Substitutions in a minibinder against a serine-tRNA synthetase N-terminal domain protein

The target was a serine-tRNA synthetase type 1 N-terminal domain-containing protein from the FCB group.

Target sequence: MATKTQIADMLRGRLANVAERGRVLGQALGVRADMAATRRRLRAALADLGEEVHIRLRAGQEQGLAAEVKVRDLQDQVDGLKAELRLQETELRRIMQEGIRRGERPDDGSPLRPDVEGEGGVL

Starting binder sequence: MSIKEIRDEFLEELGLSLSEIEEIELSENKAVFRRGNDRYEIILEDGIVTIIESYGEIEFTFSFSIETGEEVESTDFYEILEAIYNEELQ

Predicted complex (target, then binder):
Amino acid sequence: MATKTQIADMLRGRLANVAERGRVLGQALGVRADMAATRRRLRAALADLGEEVHIRLRAGQEQGLAAEVKVRDLQDQVDGLKAELRLQETELRRIMQEGIRRGERPDDGSPLRPDVEGEGGVL
Amino acid sequence: MSIKEIRDEFLEELGLSLSEIEEIELSENKAVFRRGNDRYEIILEDGIVTIIESYGEIEFTFSFSIETGEEVESTDFYEILEAIYNEELQ
């Protein structure tokens, strides 16, 4: 029969990581929300670019299409949103790595192998 | 040890008083309460205490034997983070 003190110690040990788990999880969920928003903006920008190209092709303006200011502006917007998504992916990977080091599973990270190399050795 | 005693120990370790939570259910074998968007469920059945912590769509489960004081089961935190990662990054 476990004593009240043993149960309190068990709960204290479990809850010792509550703030860290909450912080890591909150960060991950925040990045997830940001990525969803960035993906929505990317889809909208791609749709705008496609519409602009469609309008110009129907108007017979296919020469100089890439030099058009509006097309270039939309391309820059798309490129910026793609870059933003890549940064968010990197941040999510960083949070995942931080969570592994603090997870309740054994810390088994190899000090000399920051990336897990499969049997092929190439990712 | 009763469900109320387990809940009181859990609240003490959270640093919360009964006035700071919204009690949803309290019976002989279950206590459910909420603080803001965080939900906590404590179940006592067959000598096993199960604690379920819910933060939005994420759920952590931890259980132990009230007779031995030993952990029976716990949520793998890494698996939850990996699931979020895989959903967003494929």

All structures and binding outcomes here were computational predictions, and none was measured.

Trial 1. The substitution p.Glu13Gln changed a first-helix residue that lay against target Leu11, Arg12 and Leu15 and formed a salt bridge with Arg12. Built from the starting design, the variant was the stronger predicted binder and became the reference, the design to beat. The pose shifted: Gln13 touched target Leu15 and Ala16 and made a backbone hydrogen bond with Arg23. Binder Glu9 took over the salt bridge, which probably made the charge at position 13 dispensable.

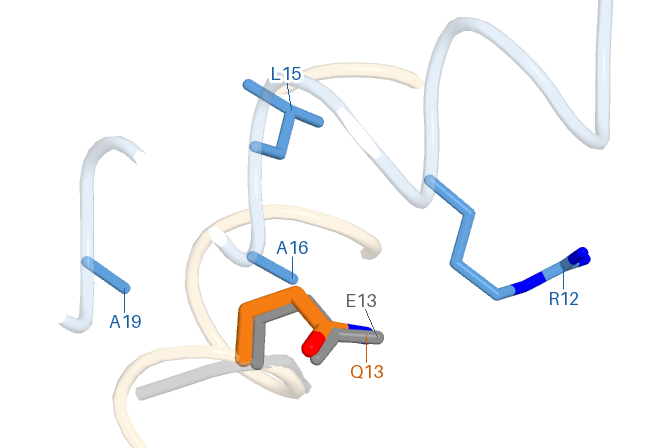
Close-up of p.Glu13Gln near target Arg12, Leu15 and Ala16, with the old binder laid onto the new pose, the old side chain gray, the new one orange and target residues blue. Throughout, dashed lines are the polar contacts of just the one model drawn; a bond that most other predictions lack is treated as absent in the text.

Trial 2. The substitution p.Gly69Met added a side chain to a loop residue whose backbone hydrogen-bonded to target Arg14. Carrying it, the binder was predicted to be weaker than the reference, which stayed. Met69 reached target Gln6, Ile7 and Met10, but the pose moved, and both that hydrogen bond and binder Glu9's salt bridge disappeared. The loop may have suited glycine's small size or backbone freedom.

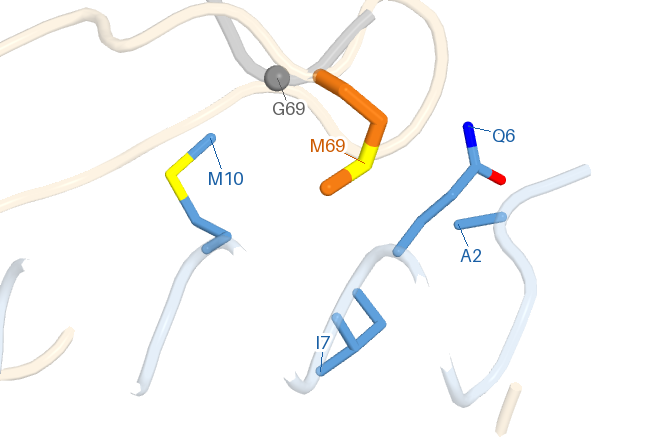
Close-up of p.Gly69Met near target Gln6, Ile7 and Met10, with the old binder laid onto the new pose.

Trial 3. The pair p.Ile58Tyr/p.Phe60His altered the fifth strand, where Ile58 touched target Leu29 and Phe60 touched target Arg21. Predicted affinity improved over the reference, and both were carried forward. Each new residue kept the old contact and added a hydrogen bond, Tyr58 to target Arg32 and His60 to Arg21. Polar rings plausibly suited these arginines, although the trial could not apportion the credit.

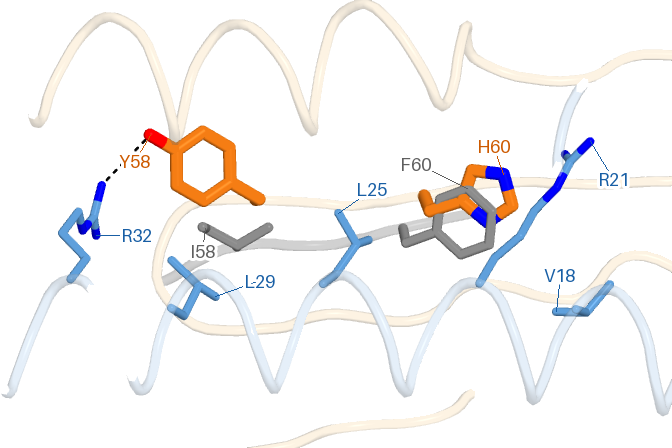
Close-up of p.Ile58Tyr/p.Phe60His with target Arg21, Leu25, Leu29 and Arg32.

Trial 4. The substitution p.Ser74Gln lengthened a sixth-strand residue that only grazed target Arg21. With it, the binder was expected to bind about as before, and Ser74 stayed. Gln74 found no consistent partner, suggesting that the position lay outside the working interface.

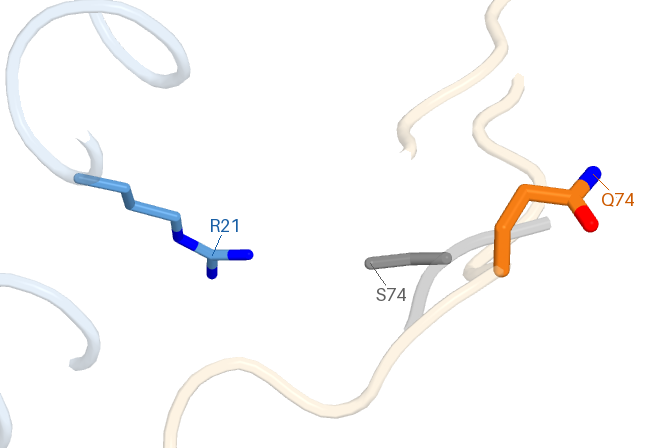
Close-up of p.Ser74Gln with target Arg21.

Trial 5. The pair p.Thr61Leu/p.Gly69Met changed a fifth-strand threonine with no lasting target contact and the glycine bonded to target Arg14. Set against the reference, the variant's predicted affinity came out far behind, and it was dropped. It could not be placed reliably on the target, so contacts offered no explanation. Met69 had already been unfavorable alone, while Leu61 was never tested separately.

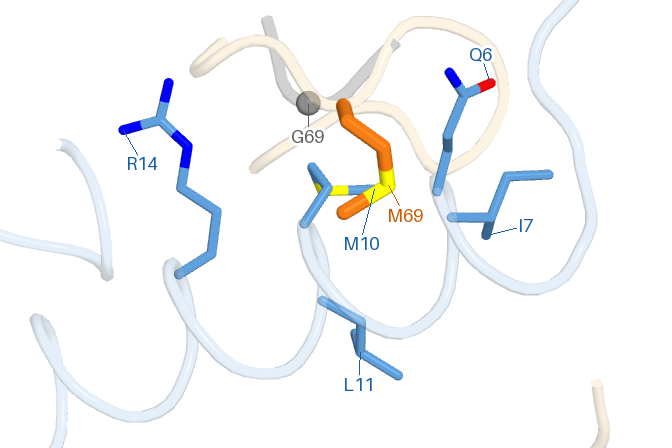
Close-up of p.Gly69Met near target Met10, Leu11 and Arg14, with the variant laid onto the earlier design's pose.

Trial 6. The pair p.Gln13Phe/p.Tyr55Trp replaced the glutamine beside target Leu15, Ala16 and Arg23 and a fourth-strand tyrosine resting on target Gly22 and Leu25. The variant was predicted to be neither stronger nor weaker than the reference and was not kept. Phe13 added target Arg12 but gave up the Arg23 hydrogen bond, while Trp55 extended to Gly26 and Leu29. Binder Ile6 and Ile51 lost their contacts with target leucines, so gains and losses may have cancelled.

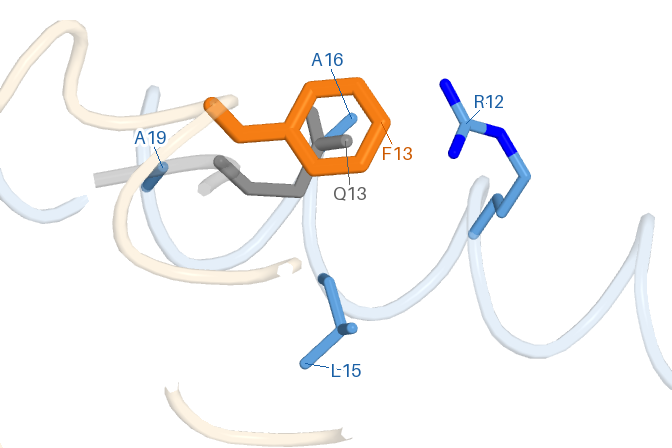
Close-up of p.Gln13Phe with target Arg12, Leu15, Ala16 and Ala19.

Trial 7. The pair p.Tyr78Ile/p.Leu81Ser fell in the second helix. Tyr78 touched target Ile100 and Gly103 and hydrogen-bonded to the backbone of Gly103 and Glu104, while Leu81 lay against target Val24, Leu25 and Met96. Carrying both, the binder was predicted to be weaker, and the reference stood. Ile78 touched Ile100 and Glu104 without hydrogen bonds, and Ser81 reached only Met96. A small polar serine probably covered this hydrophobic patch poorly, though neither substitution was isolated.

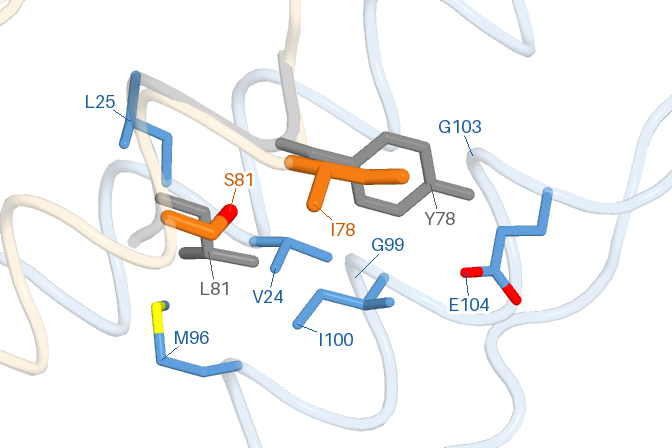
Close-up of p.Tyr78Ile/p.Leu81Ser with target Val24, Leu25, Met96, Ile100 and Gly103.

Trial 8. The substitution p.Glu88Ser, late in the second helix, removed a glutamate that touched target Arg32 and Leu92 and made a salt bridge and a backbone hydrogen bond with Arg39. Predicted affinity improved, and the variant became the reference. Ser88 touched target Arg32 and Met35 and kept the backbone bond, although the salt bridge went, as did binder Tyr58's hydrogen bond to Arg32. The contacts did not readily explain the gain, but a small neutral residue may have been cheaper to shield from water than a carboxylate.

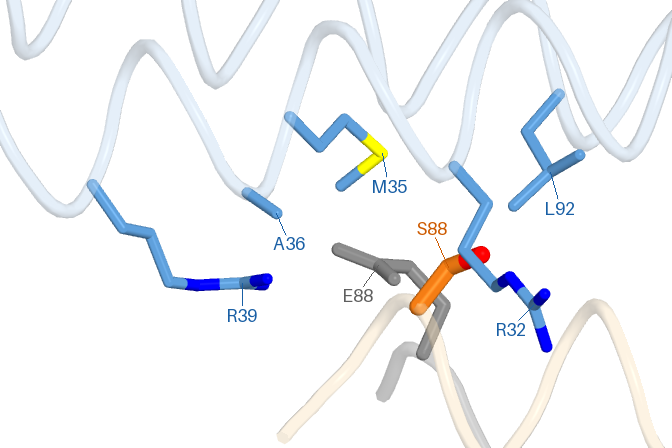
Close-up of p.Glu88Ser with target Arg32, Met35, Arg39 and Leu92.

Trial 9. The pair p.Leu14Tyr/p.Glu71Gly changed a first-helix leucine touching target Ala19 and a loop glutamate at the fringe of target Arg14. With both in place, the binder was modelled as binding far more loosely, and neither was kept. Tyr14 still met Ala19 and Gly71 made only glancing contacts, but binder Phe10 lost target Val18 and Ala19. The bulky tyrosine may have displaced its neighbor, or the glycine may have loosened the loop.

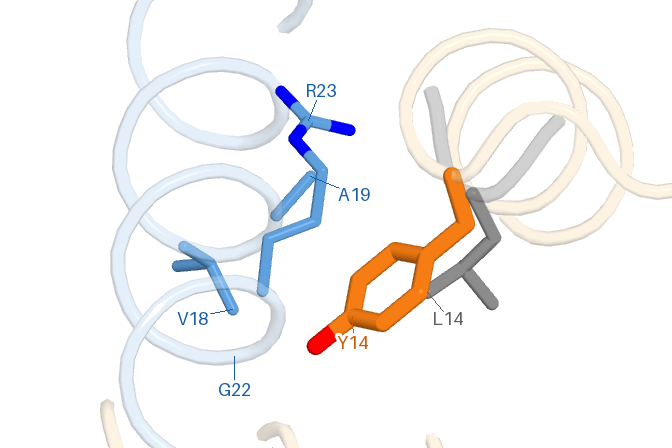
Close-up of p.Leu14Tyr near target Val18, Ala19, Gly22 and Arg23, with the old binder laid onto the new pose.

Trial 10. The substitution p.Ser88Asp put a negative charge where serine touched target Arg32 and Met35 and made a backbone bond with Arg39. Its predicted affinity came out behind the reference, so Ser88 remained. Asp88 kept that bond but lost Met35 and formed no salt bridge. Binder Tyr58 regained its bond to Arg32, while binder Glu57 lost its salt bridge there. With both acids trailing serine, the site appeared to prefer a neutral residue despite the nearby arginines.

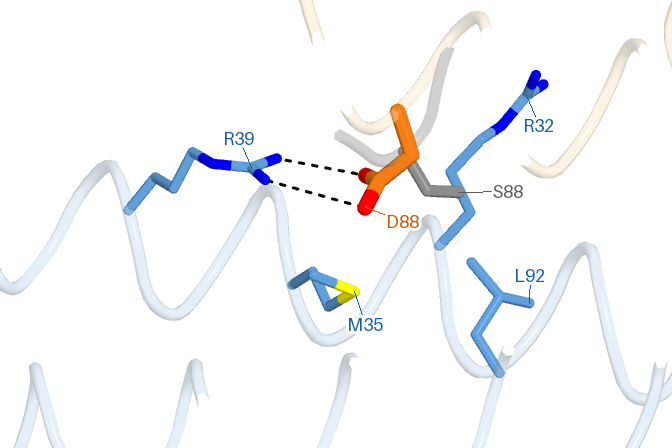
Close-up of p.Ser88Asp with target Arg32, Met35 and Arg39.

Trial 11. The substitution p.Tyr78Leu replaced the ring that lay on target Ile100 and Gly103 and hydrogen-bonded to their backbone and that of Glu104. The variant was the stronger predicted binder and became the reference. Leu78 kept both packing partners without any hydrogen bond, so hydrophobic fit, perhaps helped by leucine's preference for helices, seemed to matter more. This pointed toward Ser81 as the liability in trial 7, although isoleucine need not have behaved like leucine.

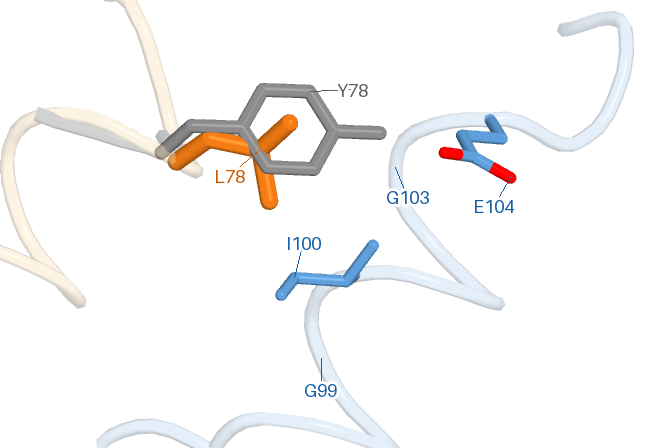
Close-up of p.Tyr78Leu with target Ile100, Gly103 and Glu104.

Trial 12. The substitution p.Ser74Gln returned in the newer background, where the serine still only brushed target Arg21. Carrying it, the binder was predicted to be much like the reference, which was retained. Gln74 also only brushed Arg21, again suggesting a peripheral position.

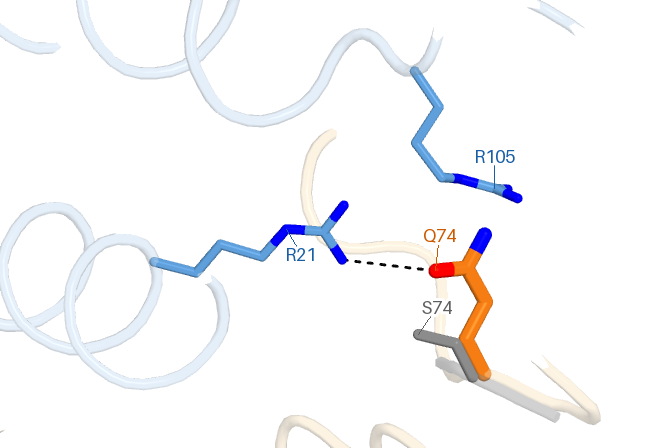
Close-up of p.Ser74Gln with target Arg21 and Arg105.

Trial 13. The substitution p.Gly69Met was tried again at the loop glycine bonded to target Arg14. Predicted affinity diminished, and Gly69 stayed. This time Met69 preserved the backbone hydrogen bond and also touched target Met10 and Leu11. Losing that bond therefore could not explain both single-substitution results, and strain in the loop was a more consistent inference.

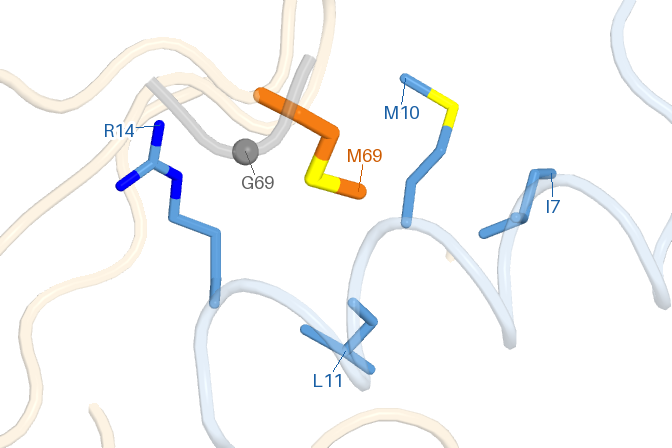
Close-up of p.Gly69Met with target Met10, Leu11 and Arg14.

Trial 14. The substitution p.Tyr58Ile restored the original residue where tyrosine now touched only target Leu29. After the reversal, the binder was expected to bind about as before, and Tyr58 was kept. Ile58 also touched Leu29, so either hydrophobic side chain seemed adequate. This hinted that His60 had mattered more in trial 3, though Tyr58 had then had a hydrogen bond it since lost.

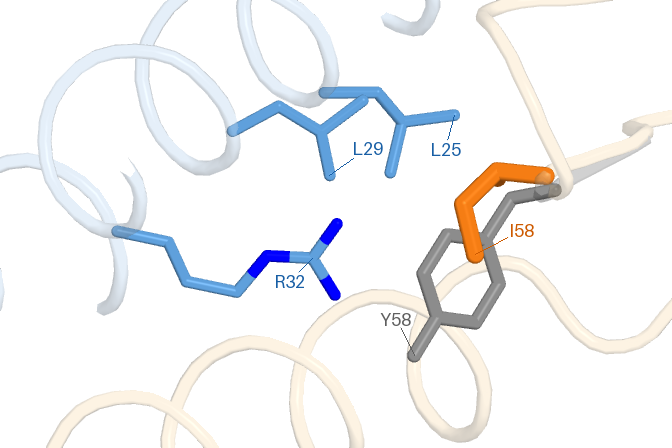
Close-up of p.Tyr58Ile with target Leu25, Leu29 and Arg32.

Trial 15. The pair p.Gly69Met/p.Phe77Tyr changed the glycine bonded to target Arg14 and a second-helix phenylalanine nestled among target Arg21, Val24, Leu25, Gly99 and Gly103. Predicted affinity came out behind the reference, and both were discarded. Met69 made the same contacts as in trial 13, while Tyr77 gained a hydrogen bond to the Gly99 backbone and lost Val24. Met69 alone could have accounted for the decline, leaving the tyrosine's effect uncertain.

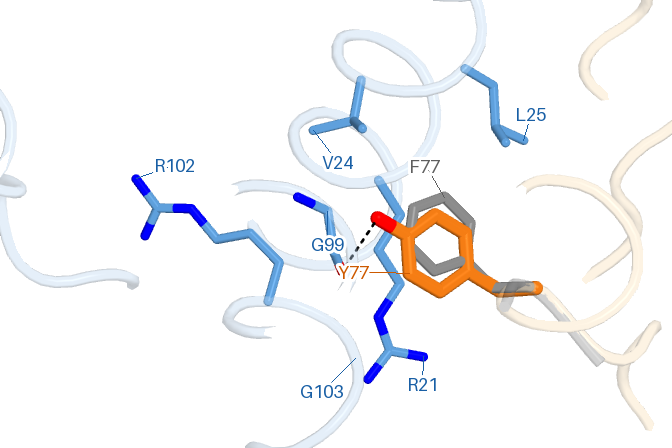
Close-up of p.Phe77Tyr with target Arg21, Val24, Leu25, Gly99 and Gly103.

Trial 16. The substitution p.Phe10Tyr added a hydroxyl to a first-helix ring lying on target Leu15, Val18 and Ala19. The variant was predicted to be neither stronger nor weaker, and Phe10 remained. Tyr10 kept Leu15 and Ala19, lost Val18 and made no hydrogen bond to the target, so the ring itself probably did the work.

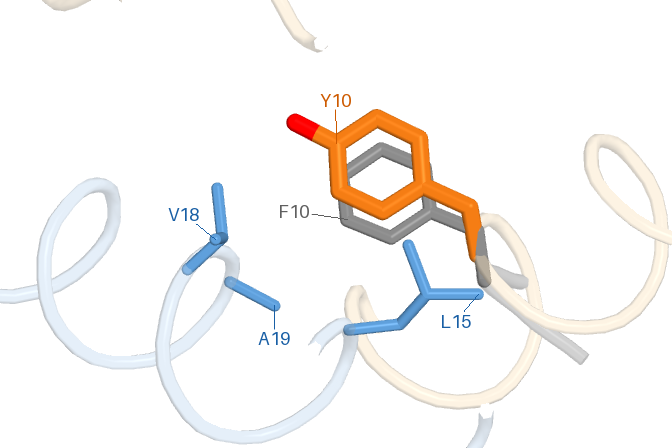
Close-up of p.Phe10Tyr with target Leu15, Val18 and Ala19.

Trial 17. The pair p.Glu71Gln/p.Ile84Pro changed the loop glutamate skimming target Arg14 and a second-helix isoleucine set against target Ala28, Leu29 and Arg32. Carrying both, the binder was predicted to be far weaker, and the reference stood. No trustworthy pose emerged. Proline lacks the backbone hydrogen that a helix needs and was the likelier cause, but both pairs that changed Glu71 fared very poorly, so that position could not be cleared.

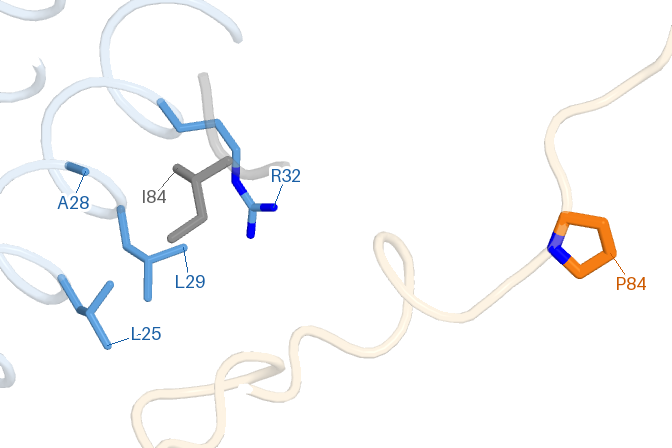
Close-up of p.Ile84Pro near target Ala28, Leu29 and Arg32, with the variant laid onto the earlier design's pose.

The best design came from trial 11 and carried p.Glu13Gln/p.Ile58Tyr/p.Phe60His/p.Tyr78Leu/p.Glu88Ser. It was predicted to bind far better than the start, with a confidently modelled interface.

Final binder sequence: MSIKEIRDEFLEQLGLSLSEIEEIELSENKAVFRRGNDRYEIILEDGIVTIIESYGEYEHTFSFSIETGEEVESTDFLEILEAIYNESLQ

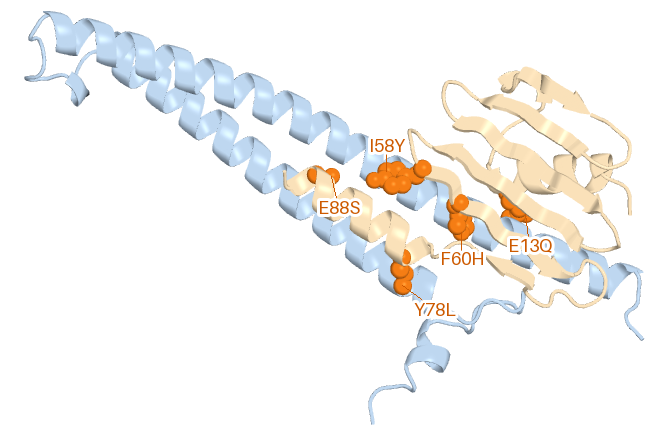
The whole final complex, with the target pale blue, the binder pale orange and side chains that differ from the start as orange spheres.

The predictions favored hydrophobic cover along the target's helices. Binder Phe10, Ile51, Phe62 and Phe64 covered the stretch from target Met10 to Ala19. Binder Phe77, Leu78, Leu81, Ile84 and Tyr85 covered the face formed by target Val24 to Leu29 and Leu92 to Gly103. Several of these were never varied, so their importance was inferred from contacts. Leucine was preferred to tyrosine at binder position 78, whereas position 10 accepted phenylalanine or tyrosine and position 58 accepted tyrosine or isoleucine.

Around the target's arginines, the predictions favored neutral polar residues at binder positions 13 (glutamine), 88 (serine) and probably 60 (histidine), with binder Glu9 and Glu57 supplying the salt bridges. They disfavored methionine in place of Gly69 and either acid at position 88. On evidence from pairs only, they also argued against Ser81, Pro84, Tyr14, Leu61 and replacing Glu71. Extra contacts and hydrogen bonds did not by themselves ensure tighter predicted binding.